The target was a DUF4351 domain-containing protein from Polyangiaceae.

Target sequence: MERQIEGEATFPPFVQRLIDRGKIEGIREGELKGKRDTLLRLLARAGIVLTENESARVQACADVATLDRWIDNVLGAKTAAEVLS

Starting binder sequence: MRRLIRMYRRNVQTYIDASATLRGLMRRTRRRLRVVRRRMQQQQPTQQDQQRLQELQQLLREARMAYNYVQWYMPRLLAANRRAIRRAAAAM

Predicted complex (target, then binder):
């Protein structure tokens, strides 16, 4: 059957499913990136230098709660080990 | 006429959003594939690595198919929308 080509856009279920998945993942990825960038900015302003391993750990972190905890820790921390605890 | 123009604008936005969303999904999936493949090259591949690789490859195939559908369908829909608007304008 030829698809009706007029009116509002409609997508087959498989297309809509992938769009929905992409939206959820994109929102989550943006949130993670924003928190990682914020953490790194706060560390720089606090004068805390990360090792390569510590920097990689921050960049690999995909847990929002963990990133939020690390961000909170910066205020009272003197070392990267204290922040990433 | 106003309904046709609003619908056209909505469809343009749908095309922009769906395309960007699916490109992002493909980009992230390709990035994840590179990570898994690098790990499997540097370490002995685990059963979990093999399963993850297959899952990501399937996801990329599906996302590409969905993207191709959007790229085929939306330009045709928008062209039809423009023709309907032109017809309505000519009848006024």
């Amino acid at each position: 059957m030829e698809r009706q080509i007029e009116g509002e856009a409609t997508f087959p279920p498989f297309v809509q499913r992938l769009i929905d998945r992409g939206k959820i993942e994109g929102i989550r990825e943006g949130e993670l990136k924003g928190k990682r960038d914020t953490l790194l900015r706060l560390l720089a302003r606090a004068g805390i230098v990360l090792t390569e391993n510590e920097s990689a750990r921050v960049q690999a972190c995909a847990d929002v709660a963990t990133l939020d905890r690390w961000i909170d820790n910066v205020l009272g921390a003197k070392t990267a080990a204290e922040v990433l605890s | 006429m106003r309904r046709l123009i609003r619908m056209y604008r909505r469809n343009v936005q749908t095309y922009i959003d769906a395309s960007a969303t699916l490109r992002g999904l493909m980009r992230r999936t390709r990035r994840r594939l590179r990570v898994v493949r690098r790990r499997m090259q540097q370490q002995q591949p685990t059963q979990q690595d093999q399963q993850r690789l297959q899952e990501l490859q399937q996801l990329l195939r599906e996302a590409r198919m969905a993207y191709n559908y959007v790229q085929w369908y939306m330009p045709r829909l928008l062209a039809a929308n423009r023709r309907a608007i032109r017809r309505a304008a000519a009848a006024m």

All structures and binding effects here were predicted rather than measured, and may be mistaken.

Trial 1 applied Met7→Gln + Thr21→Asn + Gln41→Arg + Arg52→Glu to the starting binder. Met7 had packed against target Gly7 and Glu8, and Thr21 against target Ile19, Gly22 and Lys23; the other two had no steady contact. With these mutations included, the binder was predicted to outbind its parent, and it became the new parent. Gln7 kept the same partners, Asn21 let go of Ile19, and binder Arg28 gained a salt bridge to target Glu29. That pairing may have helped, but no single mutation could be credited.

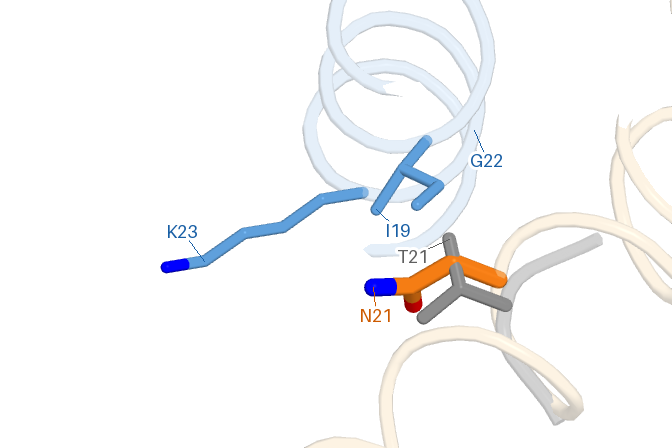
Thr21→Asn beside target Ile19, Gly22 and Lys23, with the old side chain gray, the new one orange and target residues blue. These views use one predicted model apiece and draw its polar contacts as dashes; only those that persist from model to model count as bonds in the text.

Trial 2 made Asn21→Tyr + Glu62→Asp + Tyr69→Leu + Asn81→Gln. On the target, Asn21 had touched Gly22 and Lys23, Glu62 had touched Leu18, Tyr69 had covered Phe11, Pro12 and Val15, and Asn81 had hydrogen-bonded to the Gly7 backbone. The binder bearing them fell far short of the parent in predicted binding. No reliable pose emerged, though crowding at position 21 or lost aromatic packing at 69 were plausible causes.

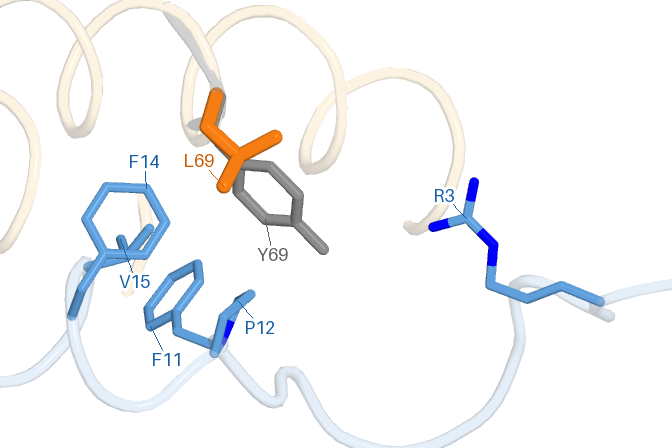
Tyr69→Leu laid onto the parent's pose, near target Phe11, Pro12 and Val15.

Trial 3 combined Thr14→Val + Glu62→Phe + Ala66→Trp + Val70→Trp. Thr14 had rested on target Ala9 and Phe11, while the others, all on the binder's second helix, met target Leu18, Val15 and Phe11. Introduced together, they were a large predicted setback for binding. The binder could not be placed with confidence; so many new rings probably overfilled this hydrophobic patch.

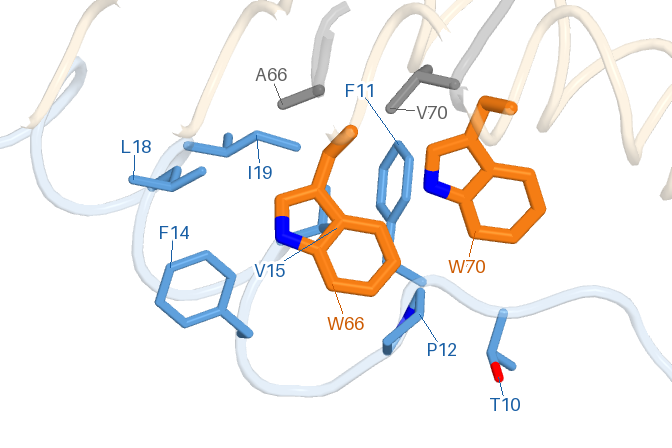
Ala66→Trp + Val70→Trp near target Phe11, Val15 and Leu18.

Trial 4 tested Arg31→Tyr + Val70→Met. Arg31 had formed a salt bridge with target Glu29, and Val70 had packed on target Phe11. For this variant, predicted affinity stayed about level, and the parent was retained. Tyr31 made no lasting contact, while Met70 still reached Phe11. The salt bridge seemed dispensable, unless the methionine offset its loss.

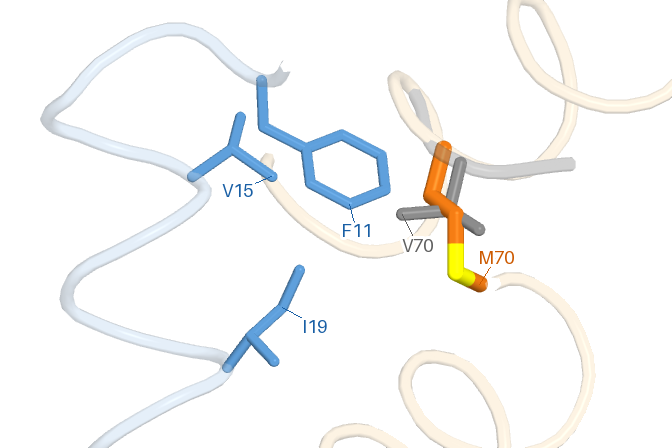
Val70→Met near target Phe11, Val15 and Ile19.

Trial 5 introduced Ala18→Trp + Arg28→His + Ala66→Phe + Arg76→Leu. Ala18 had faced target Phe11 and Ile19, Ala66 target Val15 and Leu18, and Arg76 target Ile5. Arg28 had formed salt bridges with target Glu25 and Glu29 and a hydrogen bond to the target's Gly22 backbone. So changed, the binder was expected to bind far less readily. Its pose was uncertain, but large rings in place of the alanines may have held the two proteins apart.

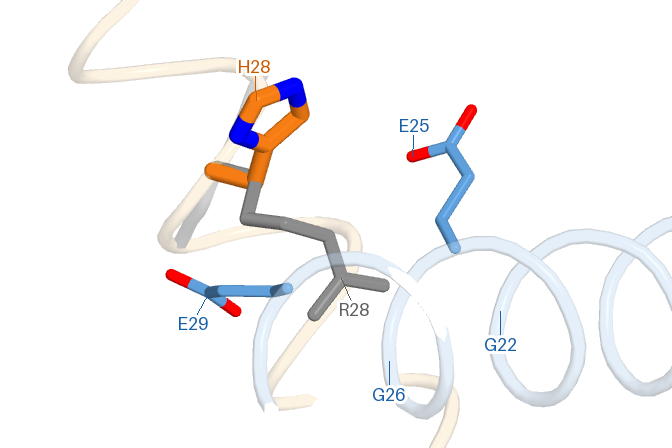
Arg28→His laid onto the parent's pose, near target Gly22, Glu25 and Glu29.

Trial 6 paired Asn11→Leu + Leu22→Val. Asn11 had hydrogen-bonded to the backbone of target Gly7 and Ala9, and Leu22 had packed on target Leu18 and Ile19. With this pair included, the binder was predicted to underperform the parent. Leu11 lay against target Glu8 and Ala9 without those bonds, Val22 reached only Ile19, and binder Arg10 lost its salt bridge to Glu8. An exposed loop backbone likely needs a polar partner, though the shorter valine could also have cost binding.

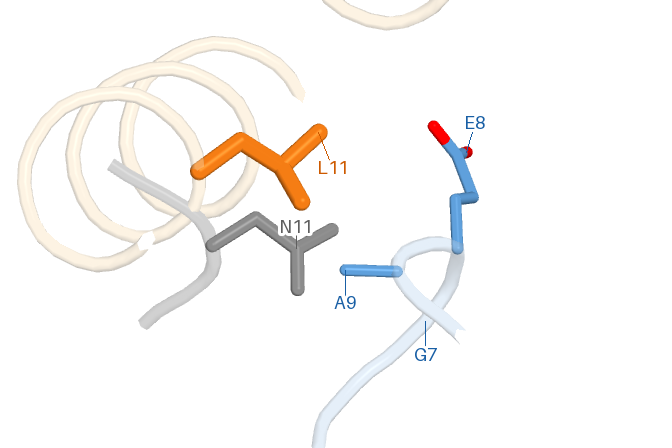
Asn11→Leu beside target Gly7, Glu8 and Ala9.

Trial 7 made Arg10→Tyr + Arg28→Gly + Leu59→Met + Leu77→Tyr. Arg10 had paired with target Glu8, and Arg28 with target Glu25 and Glu29; Leu59 had touched target Arg21, and Leu77 target Ile5, Glu6 and Ala9. The resulting binder did worse than the parent in the prediction. Tyr77 added hydrogen bonds to the target backbone at Glu6 and Gly7, and Met59 also reached target Leu18, but Tyr10 merely packed on Glu8 and Gly28 lost contact. The lost salt bridges, and glycine's tendency to loosen a helix, may have outweighed the gains.

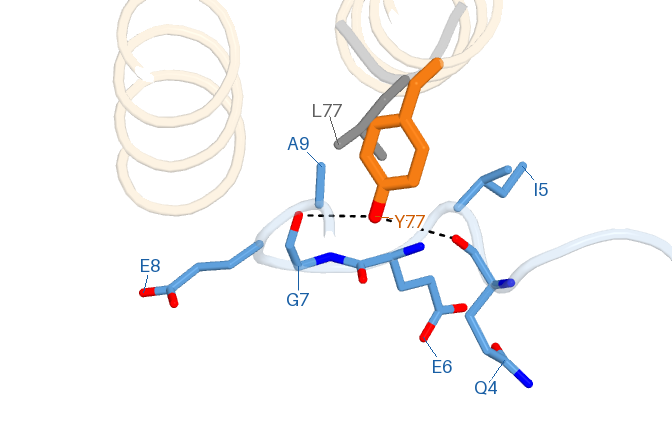
Leu77→Tyr along the target loop from Gln4 to Ala9.

Trial 8 tested Leu25→Glu + Ala66→Glu. Leu25 had lain against target Leu18, Arg21 and Gly22, and Ala66 against target Val15 and Leu18. In this binder, the pair was a severe predicted setback. No dependable pose was found, probably because burying carboxylates around Leu18 costs too much, even with Arg21 nearby.

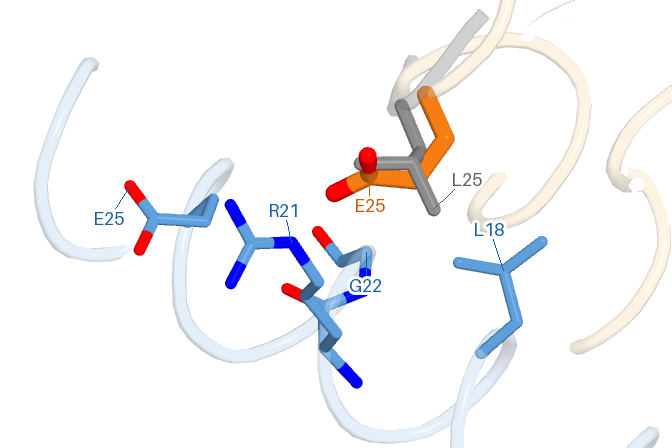
Leu25→Glu near target Leu18, Arg21, Gly22 and Glu25.

Trial 9 combined Tyr15→His + Val70→Leu. Tyr15 had no steady contact with the target, and Val70 had packed on target Phe11. For this variant, predicted affinity rose, and it was carried forward as the parent. His15 stayed out of contact and Leu70 still met Phe11, while binder Ala18 lost touch with that ring. Leucine may have fitted it more snugly, but the contacts did not explain the gain or separate the two mutations.

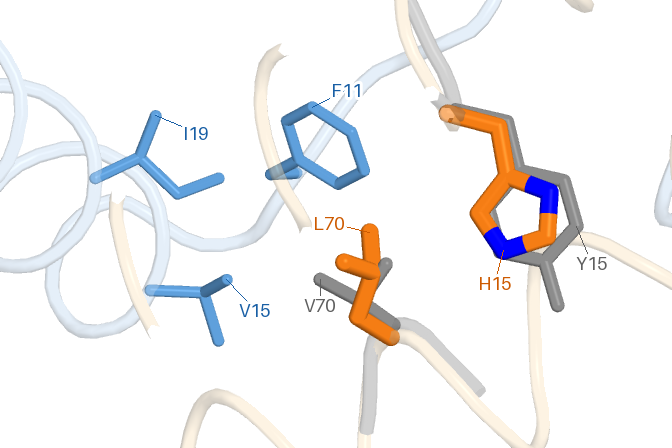
Val70→Leu + Tyr15→His, with target Phe11, Val15 and Ile19.

Trial 10 introduced Tyr69→Leu + Trp72→Tyr + Leu77→Met + Asn81→Asp. On the target, Tyr69 had covered Pro12 and Val15, Trp72 had touched Ile5, Leu77 had packed on Ile5, Glu6 and Ala9, and Asn81 had bonded to the Gly7 backbone. So altered, the binder was expected to bind less readily. Leu69 met target Phe14 instead, and Tyr72 lost contact. Met77 and Asp81 both engaged target Arg3, by a backbone hydrogen bond and a salt bridge respectively. Those contacts apparently did not replace the hold around Ile5, Gly7 and Pro12.

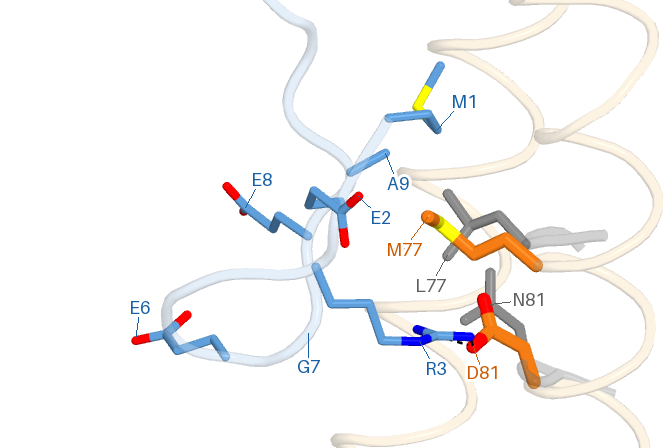
Leu77→Met + Asn81→Asp near target Met1, Arg3, Gly7 and Ala9.

Trial 11 paired Leu70→Phe + Tyr73→Asn. Leu70 had touched target Phe11, while Tyr73 had spanned target Ile5, Ala9, Thr10 and Phe11 and hydrogen-bonded to the Thr10 backbone. With both included, the binder was predicted to trail the parent. Phe70 stayed on Phe11, but Asn73 only grazed target Met1. Losing tyrosine's combination of a broad ring and a hydrogen bond was the likelier cause.

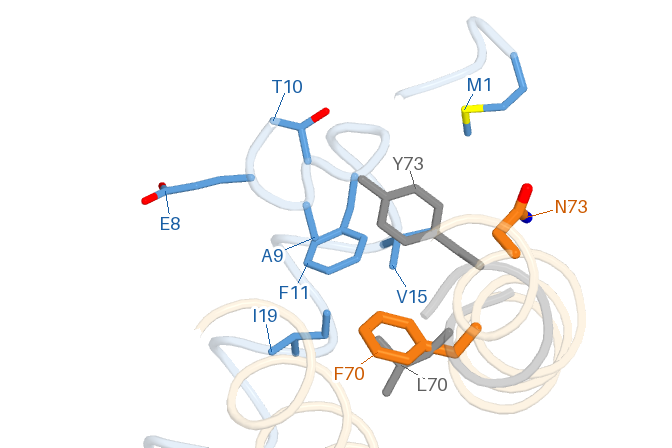
Tyr73→Asn + Leu70→Phe, with target Met1, Ala9, Thr10 and Phe11.

Trial 12 made Arg10→Leu + Arg28→Phe + Glu62→His + Ala66→Val. The arginines had paired with target Glu8, Glu25 and Glu29, Glu62 had touched target Phe14 and Leu18, and Ala66 target Val15 and Leu18. The binder bearing this set performed far below the parent in the prediction. Leu10 lost contact, Phe28 kept only packing on Glu25, His62 kept only Phe14, and Val66 added Phe14. Binder Arg27 also lost its salt bridge to Glu29. Removing charge pairs at both ends of the site probably contributed, as might tighter packing at 66.

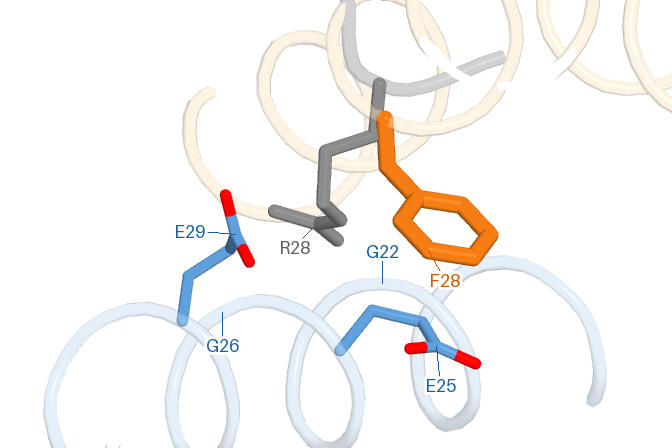
Arg28→Phe near target Gly22, Glu25 and Glu29.

Trial 13 tested Ala66→Leu + Tyr73→Arg. Ala66 had sat against target Val15 and Leu18, and Tyr73 along target Ile5 and Ala9 to Phe11. Together, the mutations were a major predicted setback, leaving no trustworthy pose. Leucine may have been too large for its space, and charged arginine a poor substitute for a ring on a largely nonpolar surface.

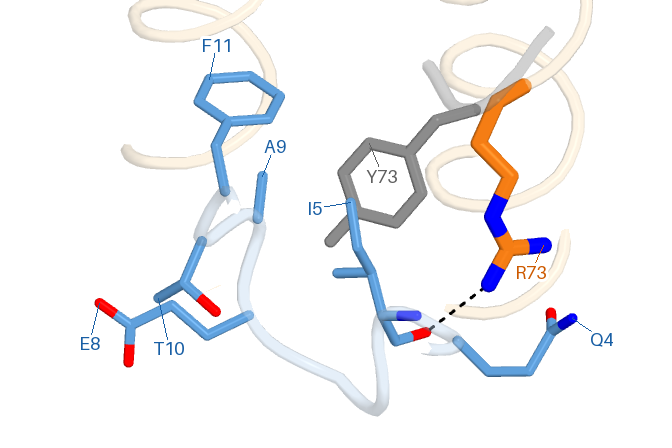
Tyr73→Arg near target Ile5, Ala9, Thr10 and Phe11.

Trial 14 combined Ala66→Phe + Met74→Ile. Ala66 had met target Val15 and Leu18, and Met74 target Ala9 and Phe11. For this variant, predicted affinity fell. The pose shifted: Phe66 touched only Val15, Ile74 lost contact, and binder Gln7 and Arg10 lost their bonds to target Glu8. The ring may have displaced the binder, while isoleucine likely lacked methionine's reach.

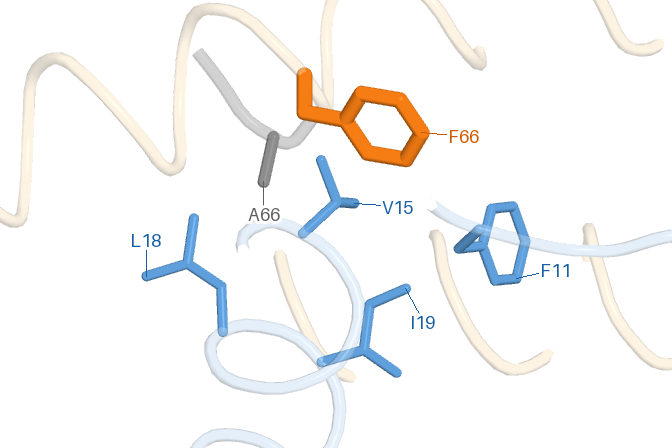
Ala66→Phe near target Phe11, Val15, Leu18 and Ile19.

Trial 15 introduced Asn21→Tyr + Leu59→Trp. Asn21 had rested on target Gly22 and Lys23, and Leu59 on target Arg21. The mutated binder was expected to bind much less readily, and its placement was unresolved. Tyr21 had also featured in trial 2, suggesting little room for a ring against the target helix, although it was never tested alone.

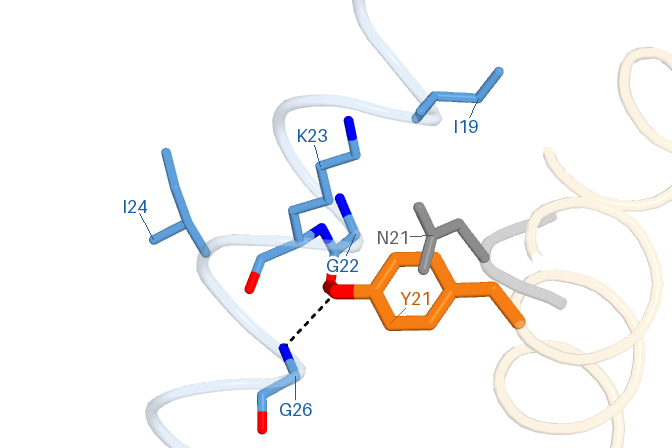
Asn21→Tyr near target Ile19, Gly22 and Lys23.

Trial 16 paired Arg28→Leu + Glu62→Leu. Arg28 had bonded to target Glu25, Glu29 and the Gly22 backbone, and Glu62 had packed on target Phe14 and Leu18. With these included, the binder was predicted to track the parent closely, so they were not kept. Leu28 still packed on both glutamates, and Leu62 only brushed Phe14 and Leu18. Arg28's charge therefore seemed replaceable, and its loss alone was unlikely to explain trials 5, 7 and 12.

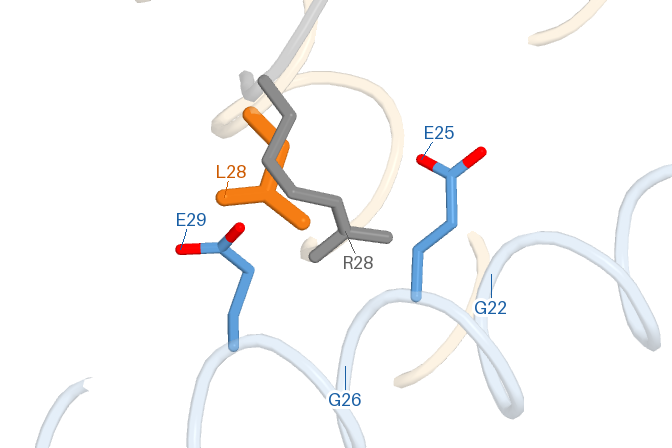
Arg28→Leu near target Gly22, Glu25 and Glu29.

The best design came from trial 9 and carried Met7→Gln + Tyr15→His + Thr21→Asn + Gln41→Arg + Arg52→Glu + Val70→Leu. It was predicted to bind far better than the starting binder, with a confidently modelled interface.

Final binder sequence: MRRLIRQYRRNVQTHIDASANLRGLMRRTRRRLRVVRRRMRQQQPTQQDQQELQELQQLLREARMAYNYLQWYMPRLLAANRRAIRRAAAAM

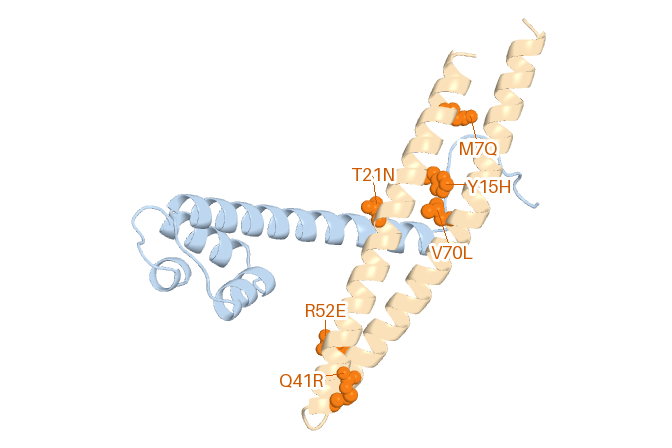
The whole final complex, with the target pale blue, the binder pale orange and side chains that differ from the start as orange spheres.

Since mutations always came in groups, lessons about single positions remained inferences. Against target Phe11, Val15, Leu18 and Ile19, the predictions favored a close hydrophobic fit: leucine at binder positions 22, 25 and 70, methionine at 74, tyrosine at 69, and alanine at 18 and 66. Along the target loop from Ile5 to Thr10, they favored packing from binder Tyr73 and Leu77, and backbone hydrogen bonds from Asn11, Tyr73 and Asn81. Binder arginines suited the target's glutamates, particularly Arg10 opposite Glu8, while Arg28 and Arg31 could each be exchanged with little predicted change.

The predictions argued against enlarging binder Ala66, placing large rings at 18 or 21, burying charge near target Leu18, and giving up the tyrosine at 73.